# Replacements in a minibinder against a DUF1795 domain-containing protein

## The starting design

The starting design was a 75-residue, three-helix minibinder modelled against a DUF1795 domain-containing protein from Chromatiales, possibly a single domain of the full protein.

Target sequence: MAINADGIGPLALGADYATAVAAAQRAAPDSAFAGPGCGGLDEVRFSGVLGTLPVSAMGMAEDERLVEIELGLDAPLQAEDQAACLALRDRFAETFVARFGSATEHWEIRKPVSREFMARTGPVVLVARWFSTGRSCYVSAVYGADPERFERQAGLGPLP

Starting binder sequence: SPSPDNMSLEEIDRRFSSLLEKYRRKFEALGYTFAAEREVLREFREDARQFPEAVREELVRLFQYTVFRKLRRPR

The two are predicted to dock like this:
């Protein structure tokens, strides 16, 4: 799956939703599906690989245009602690770091049963989410059109 | 951080694991569609009312990551 400045593989930020769905279906005919997601926004999802790593991709649309693209390692992942989860993210991040350089910004969000660790490289925020519940680790790379979403995740201010 | 209101982190773990097993089976039985995701998530949110309010959205997110994300990619 190709890593670009504005998206991943067939998905690009700002692209027309129907066009992105068709591109995803051509690229991943066995796994692509699209429709209204649980959050009320239209989504397109498909599976692929990043190097040797199995991944799942998701695009979310607002007003028929992609406003967010997420690429995540397939779940479930087990990590005994936060450091183990960060190590998994750093392995996942190697392709993004090779493309966009070392991370220029790092931050953390603490929640009652989770810890979220973000690192920005170029257009992408690399995320590790560790949940004490189930000792679960989820790593992803996020392209977003809304800087306020990342400010909320970083705890820098209230959401609009 | 301190334990949520009246339920320990250990008890949250146990109850959440039971709900994961219940809803993983239900989602598999319904099929891997957005309509099934909405139905399963709605039911999970009702069951999640047993958890302290402070952790519910984290547990909903964990549930979505665990049950929905991996379902299109066989092991």
């Amino acid at each position: 799956m190709a890593i670009n400045a504005d998206g991943i593989g067939p998905l690009a930020l700002g692209a027309d939703y129907a066009t992105a769905v068709a591109a995803a279906q051509r690229a991943a005919p066995d796994s692509a599906f699209a429709g209204p997601g649980c959050g009320g926004l239209d989504e397109v999802r498909f599976s692929g690989v990043l190097g040797t790593l199995p991944v799942s991709a998701m695009g979310m649309a607002e007003d028929e245009r992609l406003v967010e693209i997420e690429l995540g390692l397939d779940a479930p992942l087990q990590a005994e602690d936060q450091a183990a989860c960060l190590a998994l993210r750093d392995r996942f991040a190697e392709t993004f770091v090779a493309r966009f350089g070392s991370a220029t910004e790092h931050w953390e969000i603490r929640k009652p049963v989770s810890r979220e660790f973000m690192a920005r490289t170029g257009p992408v925020v690399l995320v590790a989410r560790w949940f004490s519940t189930g000792r679960s680790c989820y790593v992803s790379a996020v392209y977003g059109a809304d800087p306020e979403r990342f400010e909320r995740q970083a705890g820098l201010g209230p959401l609009p | 951080s301190p334990s949520p209101d009246n339920m320990s982190l250990e008890e949250i773990d146990r109850r959440f694991s039971s709900l994961l097993e219940k809803y993983r089976r239900k989602f598999e039985a319904l099929g891997y569609t957005f309509a099934a995701e909405r139905e399963v998530l709605r039911e999970f949110r009702e069951d999640a009312r047993q958890f302290p309010e402070a952790v519910r959205e984290e547990l909903v997110r964990l549930f979505q990551y665990t049950v929905f994300r991996k379902l299109r990619r066989p092991r």

Binder helix 3 lay across the target's strands, reaching from the loop around target Val113, past Phe131 and Tyr138, to Asp74. Helix 2 covered the target stretch from Phe33 to Cys38 and the nearby Arg45, while helix 1 touched the target loop at Thr133 and Gly134. Every structure and binding effect described here was computed, and none was measured. Each mutant was compared with its parent, the best design up to that point.

## p.Lys70Val

Lys70, on binder helix 3, only grazed target Pro76. The mutant was predicted to bind about as well as the parent and was not kept. Valine brushed target Leu77 and Tyr138, while binder Phe68 settled against target Arg45 and binder Arg69 against target Gly72 and Leu77. Position 70 seemed too peripheral for its charge to matter much.

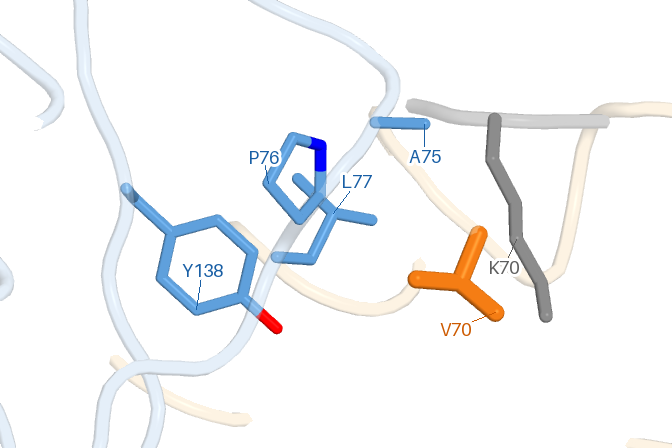
p.Lys70Val beside target Pro76, Leu77 and Tyr138, with the old side chain in gray, the new one in orange and target residues in blue. These views use one predicted model apiece and draw its polar contacts as dashes; a bond that most other predictions lack is treated as absent in the text.

## p.Arg38Glu

Arg38, on binder helix 2, donated a hydrogen bond to the backbone of target Pro36. With glutamate there, predicted binding was worse. The new side chain made only glancing contact with target Cys38, and binder Arg72 came away from target Phe33. A carboxylate cannot donate a hydrogen bond to a backbone carbonyl, which probably accounted for the decline.

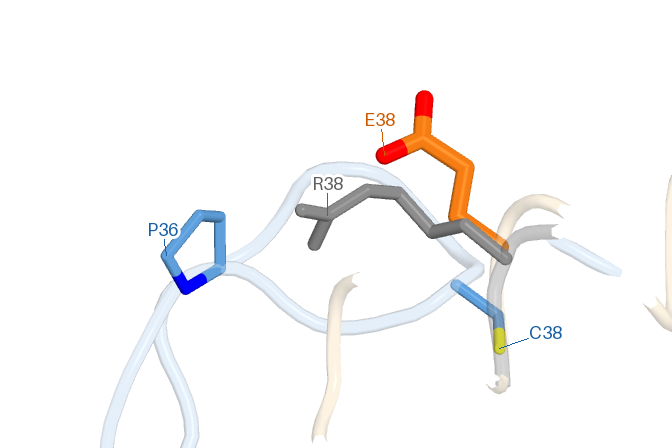
p.Arg38Glu with target Pro36 and Cys38.

## p.Phe34Ile

The ring of Phe34, on binder helix 2, rested on target Phe33, Ala34, Gly35, Gly37, Glu43 and Arg45. The isoleucine mutant was predicted to bind worse. It reached only target Phe33 and Ala34. Glycines leave the backbone exposed as a flat surface that suits an aromatic ring, and a shorter, branched side chain apparently could not cover it.

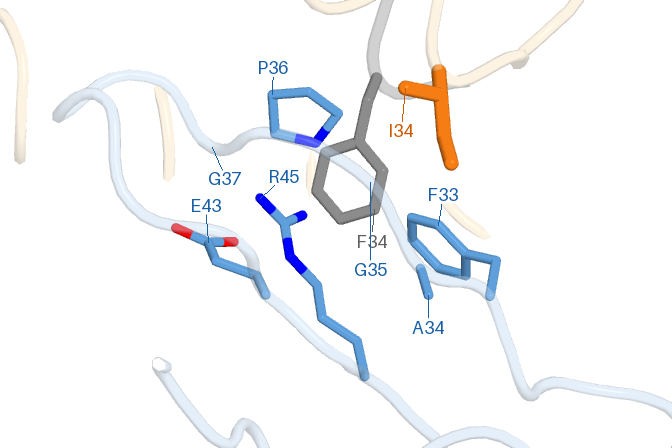
p.Phe34Ile with target residues Phe33 to Gly37, Glu43 and Arg45.

## p.Tyr65Met

Tyr65, in the middle of binder helix 3, hydrogen-bonded to target Arg129 and lay against that residue, Phe131 and Tyr138. This replacement led to worse predicted binding. Methionine retained only the packing on target Arg129, the binder shifted, and its Leu59 and Leu62 left target Thr133. The tyrosine had likely steadied the helix through both its ring and its hydroxyl, neither of which methionine offers.

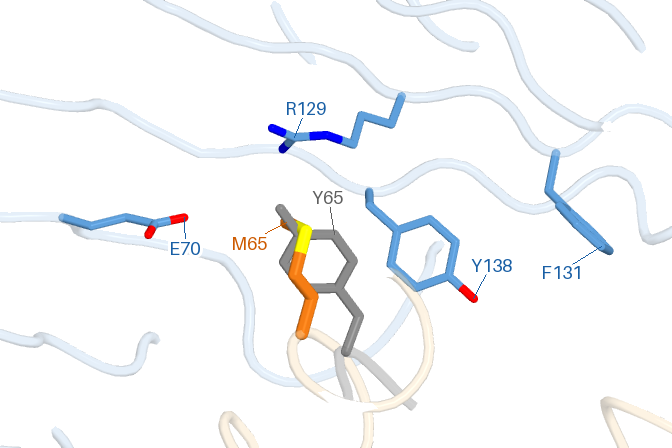
p.Tyr65Met with target Arg129, Phe131 and Tyr138.

## p.Leu62Phe

Leu62, on binder helix 3, nestled among target Phe131, Thr133 and Tyr138. The mutant was predicted to bind worse than the parent. Phenylalanine kept the aromatic neighbours but lost target Thr133. Binder Asp13 and Phe16 also let go of that loop, and binder Val55 left target Pro112. New contacts farther along, from binder Leu71 to target Phe33 and from the binder Arg72 backbone to target Ser47, did not compensate. The ring may have been too bulky to let this end of the binder sit closely.

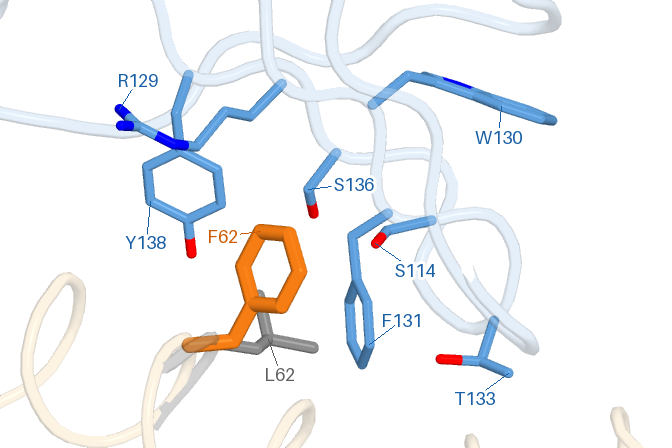
p.Leu62Phe among target Phe131, Thr133, Ser136 and Tyr138.

## p.Thr66Asn

Thr66, on binder helix 3, formed a hydrogen bond with target Tyr138. Asparagine gave a design predicted to bind worse. The hydrogen bond survived, but binder Phe16 and Leu59 lost target Thr133, and binder Arg61 lost its salt bridge to target Glu116. The different shape may have disturbed how the helix was seated, although the local contacts did not explain the result.

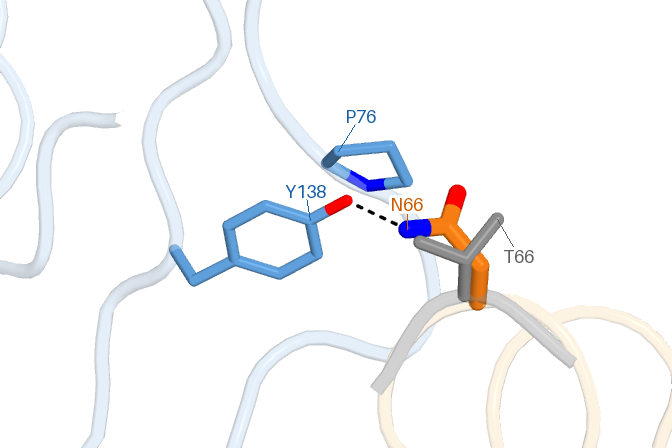
p.Thr66Asn with target Pro76 and Tyr138.

## p.Arg72Asn

Arg72, near the end of binder helix 3, leaned on target Phe33. Predicted binding was essentially unchanged by the replacement, and the starting design remained the parent. Asparagine made no lasting contact with the target, suggesting that the arginine had been contributing little overall.

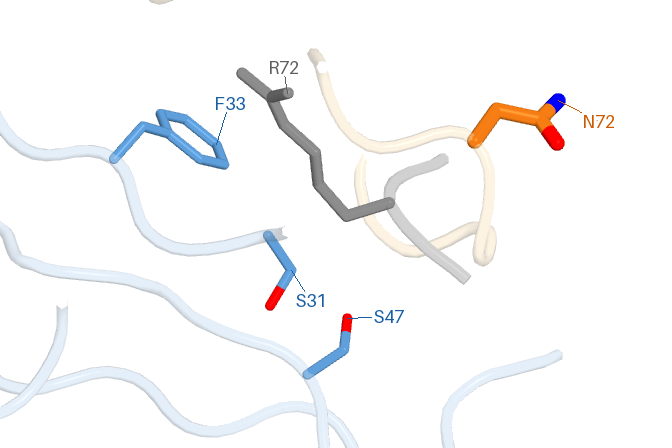
p.Arg72Asn near target Ser31, Phe33 and Ser47.

## p.Phe68His

Phe68, on binder helix 3, had no persistent contact with the target in the parent. The histidine mutant was predicted to bind better and became the new parent. His68 both packed against target Arg45 and hydrogen-bonded to it. Binder Glu37 gained contact with target Cys38, and binder Arg69 with target Gly72 and Leu77.

A neutral imidazole can accept a hydrogen bond from arginine, which a phenyl ring cannot do in the same way. That bond was the likeliest advantage, since similar packing by binder residues 68 and 69 had appeared in p.Lys70Val without benefit.

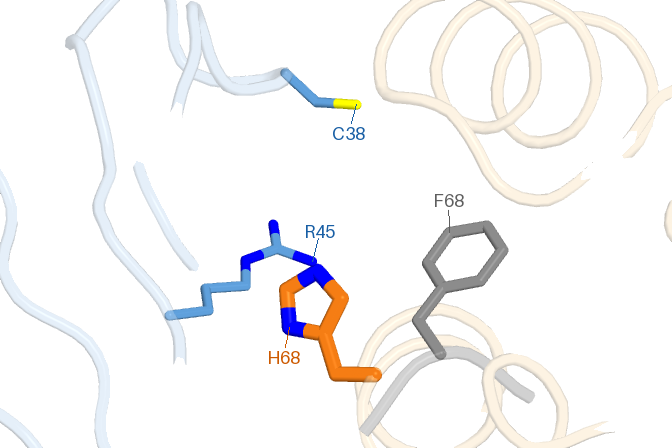
p.Phe68His with target Cys38 and Arg45.

## p.Phe16Met/p.Glu57Gln

Phe16, on binder helix 1, sat against target Thr133, while Glu57, on helix 3, skimmed target Gly155 and Leu156. The double mutant was predicted to bind much like the His68 parent and was set aside. Met16 preserved the Thr133 contact, and Gln57 lightly touched target Ala154 and Leu156. Binder Arg45 and Arg69 gained hydrogen bonds to the backbones of target Gly155 and Leu73, respectively, while binder Glu37 and Arg61 lost salt bridges. These gains and losses may have roughly cancelled.

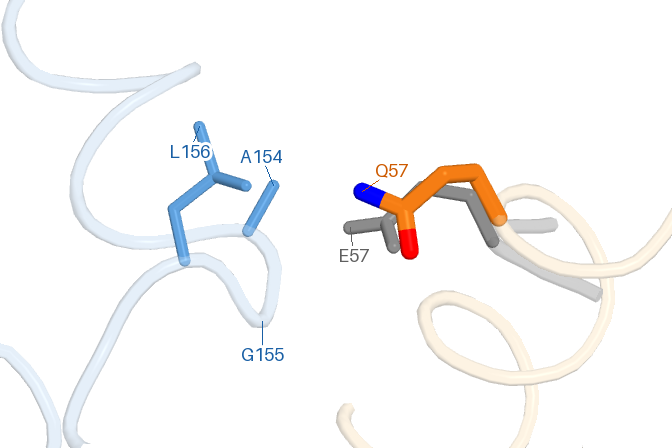
p.Glu57Gln with target Ala154, Gly155 and Leu156.

## p.Arg61Glu/p.Gln64Phe

On binder helix 3, Arg61 paired with target Glu116 but also lay near the positive Lys111 and Arg129. Gln64 just reached target Gln153 and Ala154. Together, the replacements were predicted to worsen binding. Glu61 formed a salt bridge with target Lys111 and touched Phe150, but now faced the like charge of Glu116. Phe64 packed against target Phe150, Gln153 and Ala154. Reversing the charge in this mixed patch seemed to trade one repulsion for another, and the extra packing brought no net gain. Neither replacement could be blamed alone.

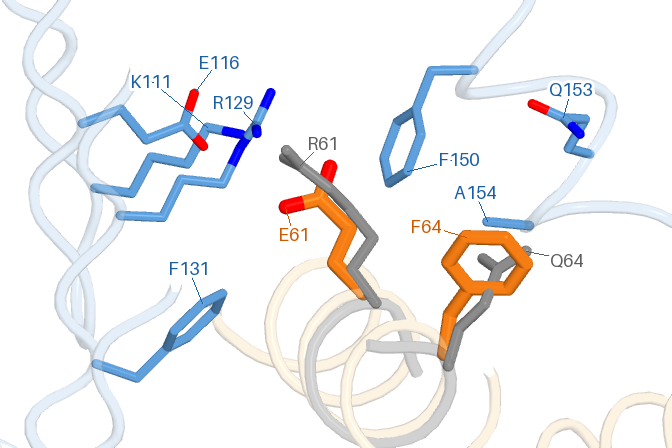
p.Arg61Glu/p.Gln64Phe with target Lys111, Glu116, Phe150, Gln153 and Ala154.

## p.Glu37Tyr/p.Arg73Ser

Glu37, on binder helix 2, touched target Cys38 and formed a salt bridge with target Arg45. Arg73, on helix 3, had no regular partner in this parent. The mutant was predicted to bind far worse. Neither new residue engaged the target, and the binder moved, taking its Phe34 off target Gly37 and its Arg38 off target Pro36 and Cys38. A bulky tyrosine dislodging helix 2 was a plausible cause, though it was not tested separately. The missing salt bridge alone seemed insufficient, as p.Phe16Met/p.Glu57Gln had also lost it.

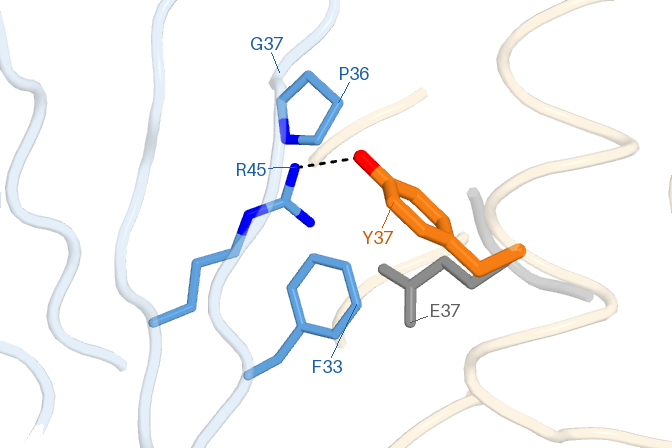
p.Glu37Tyr near target Phe33, Pro36, Gly37 and Arg45, with the old binder laid onto the new pose.

## p.Asp13Trp/p.Glu37Trp

Asp13, on binder helix 1, touched target Thr133 and hydrogen-bonded to the Gly134 backbone. Binder Glu37 lay against target Cys38 and paired with target Arg45. Predicted binding was far worse with tryptophan at both positions. The binder could not be placed reliably, so no new contacts could be assigned. Large rings in place of small acidic side chains may have crowded either site or both.

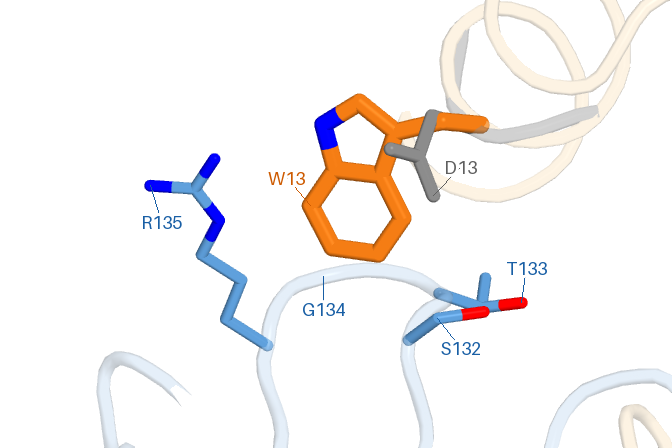
p.Asp13Trp by target Ser132 to Arg135, with the mutant laid onto the parent's pose.

## p.Arg72Met/p.Pro74Glu

Binder Arg72 rested on target Phe33, close to the like charge of target Arg45. Pro74, at the end of helix 3, had no sustained target contact. This mutant was predicted to bind far better and was carried forward as the parent, with His68 retained.

Met72 packed among target Phe33, Arg45, Phe46 and Ser56. Binder Leu71 and Arg75 joined it on Phe33, and binder Arg38 gained target Gly37. The Arg61 salt bridge and Thr66 hydrogen bond disappeared, evidently without spoiling the gain. Methionine probably filled this site while removing a charge repulsion. Glu74 made no stable contact, but removing proline may have steadied the helix end, so the credit could not be divided.

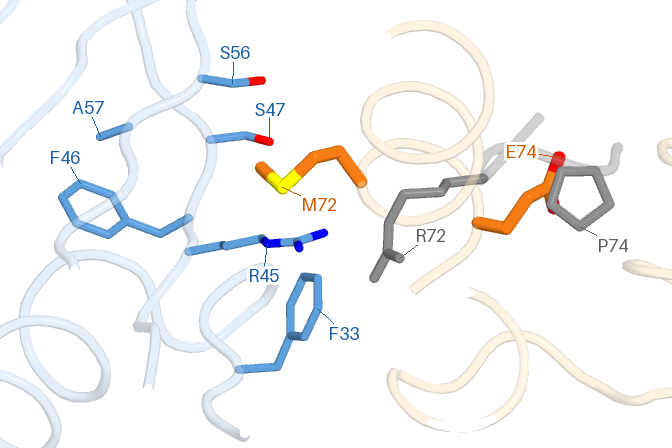
p.Arg72Met/p.Pro74Glu with target Phe33, Arg45, Phe46 and Ser56, the old binder laid onto the new pose.

## p.Met72Ile

In the new parent, binder Met72 contacted target Phe33, Arg45, Phe46 and Ser56. Isoleucine was predicted to make binding far worse. It kept target Arg45 and Ser56 but missed both phenylalanines, and binder Arg38 slipped off target Gly37. Binder Thr66 and Arg69 picked up contacts with target Tyr138 to no avail. This single replacement suggested that hydrophobicity was insufficient without methionine's reach and flexibility.

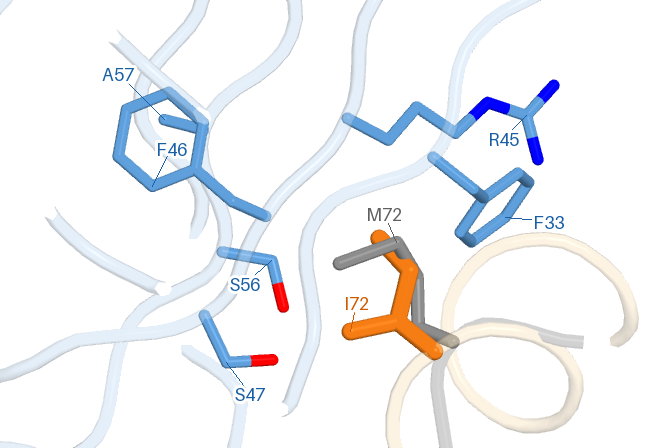
p.Met72Ile with target Phe33, Arg45, Phe46 and Ser56.

## p.Arg24Glu/p.Met72Arg

Arg24, on binder helix 1, had no consistent target contact, whereas binder Met72 occupied the site between target Phe33 and Ser56. The pair of replacements gave far worse predicted binding. Glu24 stayed clear of the target, and Arg72 only brushed target Ser56. Binder Leu71 left target Phe33, and binder Arg69 lost its salt bridge to target Asp74. Losing methionine was the likelier cause, in line with the isoleucine mutant, although an effect of Glu24 could not be excluded.

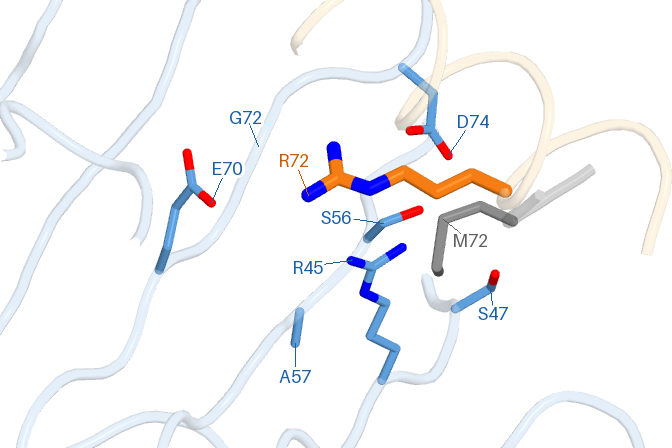
p.Met72Arg near target Arg45, Ser56, Glu70 and Asp74.

## p.Leu9Ile/p.Leu71Ile

Leu9, on binder helix 1, made marginal contact with target Val113, and Leu71, on helix 3, lay on target Phe33. The double mutant was predicted to bind worse. Both isoleucines kept those contacts. Binder Arg38 lost target Gly37, while binder Thr66 and Arg69 gained target Tyr138. The contacts offered no clear explanation, but isoleucine branches close to the backbone and may have suited either helix less well.

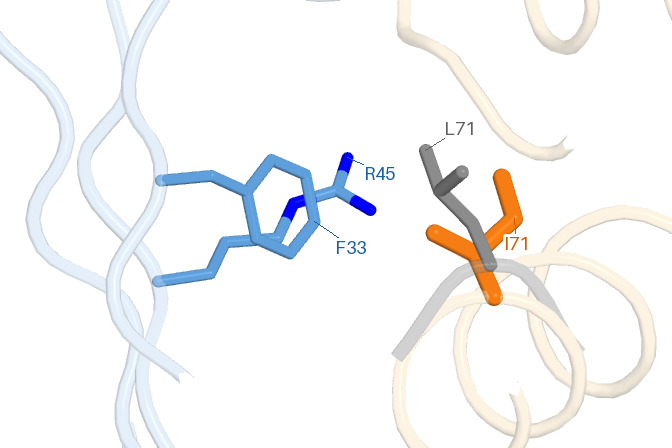
p.Leu71Ile with target Phe33 and Arg45.

## The best design

The best design carried p.Phe68His/p.Arg72Met/p.Pro74Glu. It was predicted to bind far better than the starting design, and its interface was modelled with confidence.

Final binder sequence: SPSPDNMSLEEIDRRFSSLLEKYRRKFEALGYTFAAEREVLREFREDARQFPEAVREELVRLFQYTVHRKLMRER

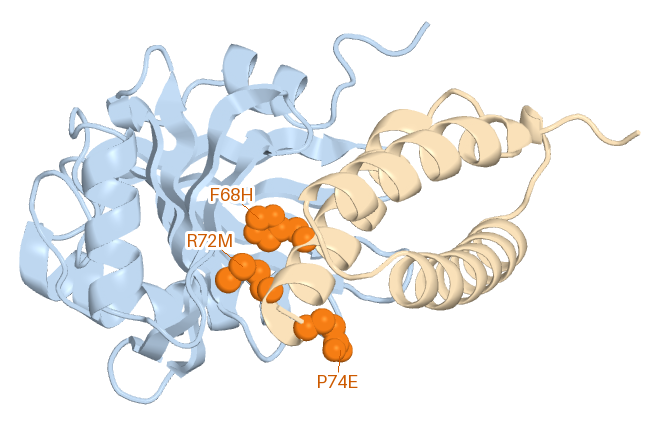
The whole final complex, with the target in pale blue, the binder in pale orange and the side chains that differ from the start as orange spheres.

## What this target wants from a binder

The predictions favored close coverage of the surface around target Phe33 and Arg45. From binder helix 3, that meant a long, flexible, uncharged methionine at 72 and a hydrogen-bonding histidine at 68, with Leu71 alongside. From helix 2, it meant a flat aromatic ring at 34, a hydrogen-bond donor such as arginine at 38 for the target Pro36 backbone, and probably glutamate at 37.

Around target Arg129, Phe131, Thr133 and Tyr138, the preferred binder residues were tyrosine at 65, leucine at 62 and threonine at 66. Binder Glu58 also hydrogen-bonded to target Val113 and Ser114 in both the starting and final designs, but was never varied.

The predictions argued against isoleucine at binder position 34 or 72, glutamate at 38, a larger ring at 62, methionine at 65 and asparagine at 66. Arginine at 72 and bulky aromatics at 13 or 37 also looked unfavorable, though that evidence came from paired replacements. Position 70 appeared tolerant, and so did 16 and 57 when changed together. Extra contacts alone did not ensure better predicted binding, which seemed to depend on each side chain matching the shape and polarity of its site.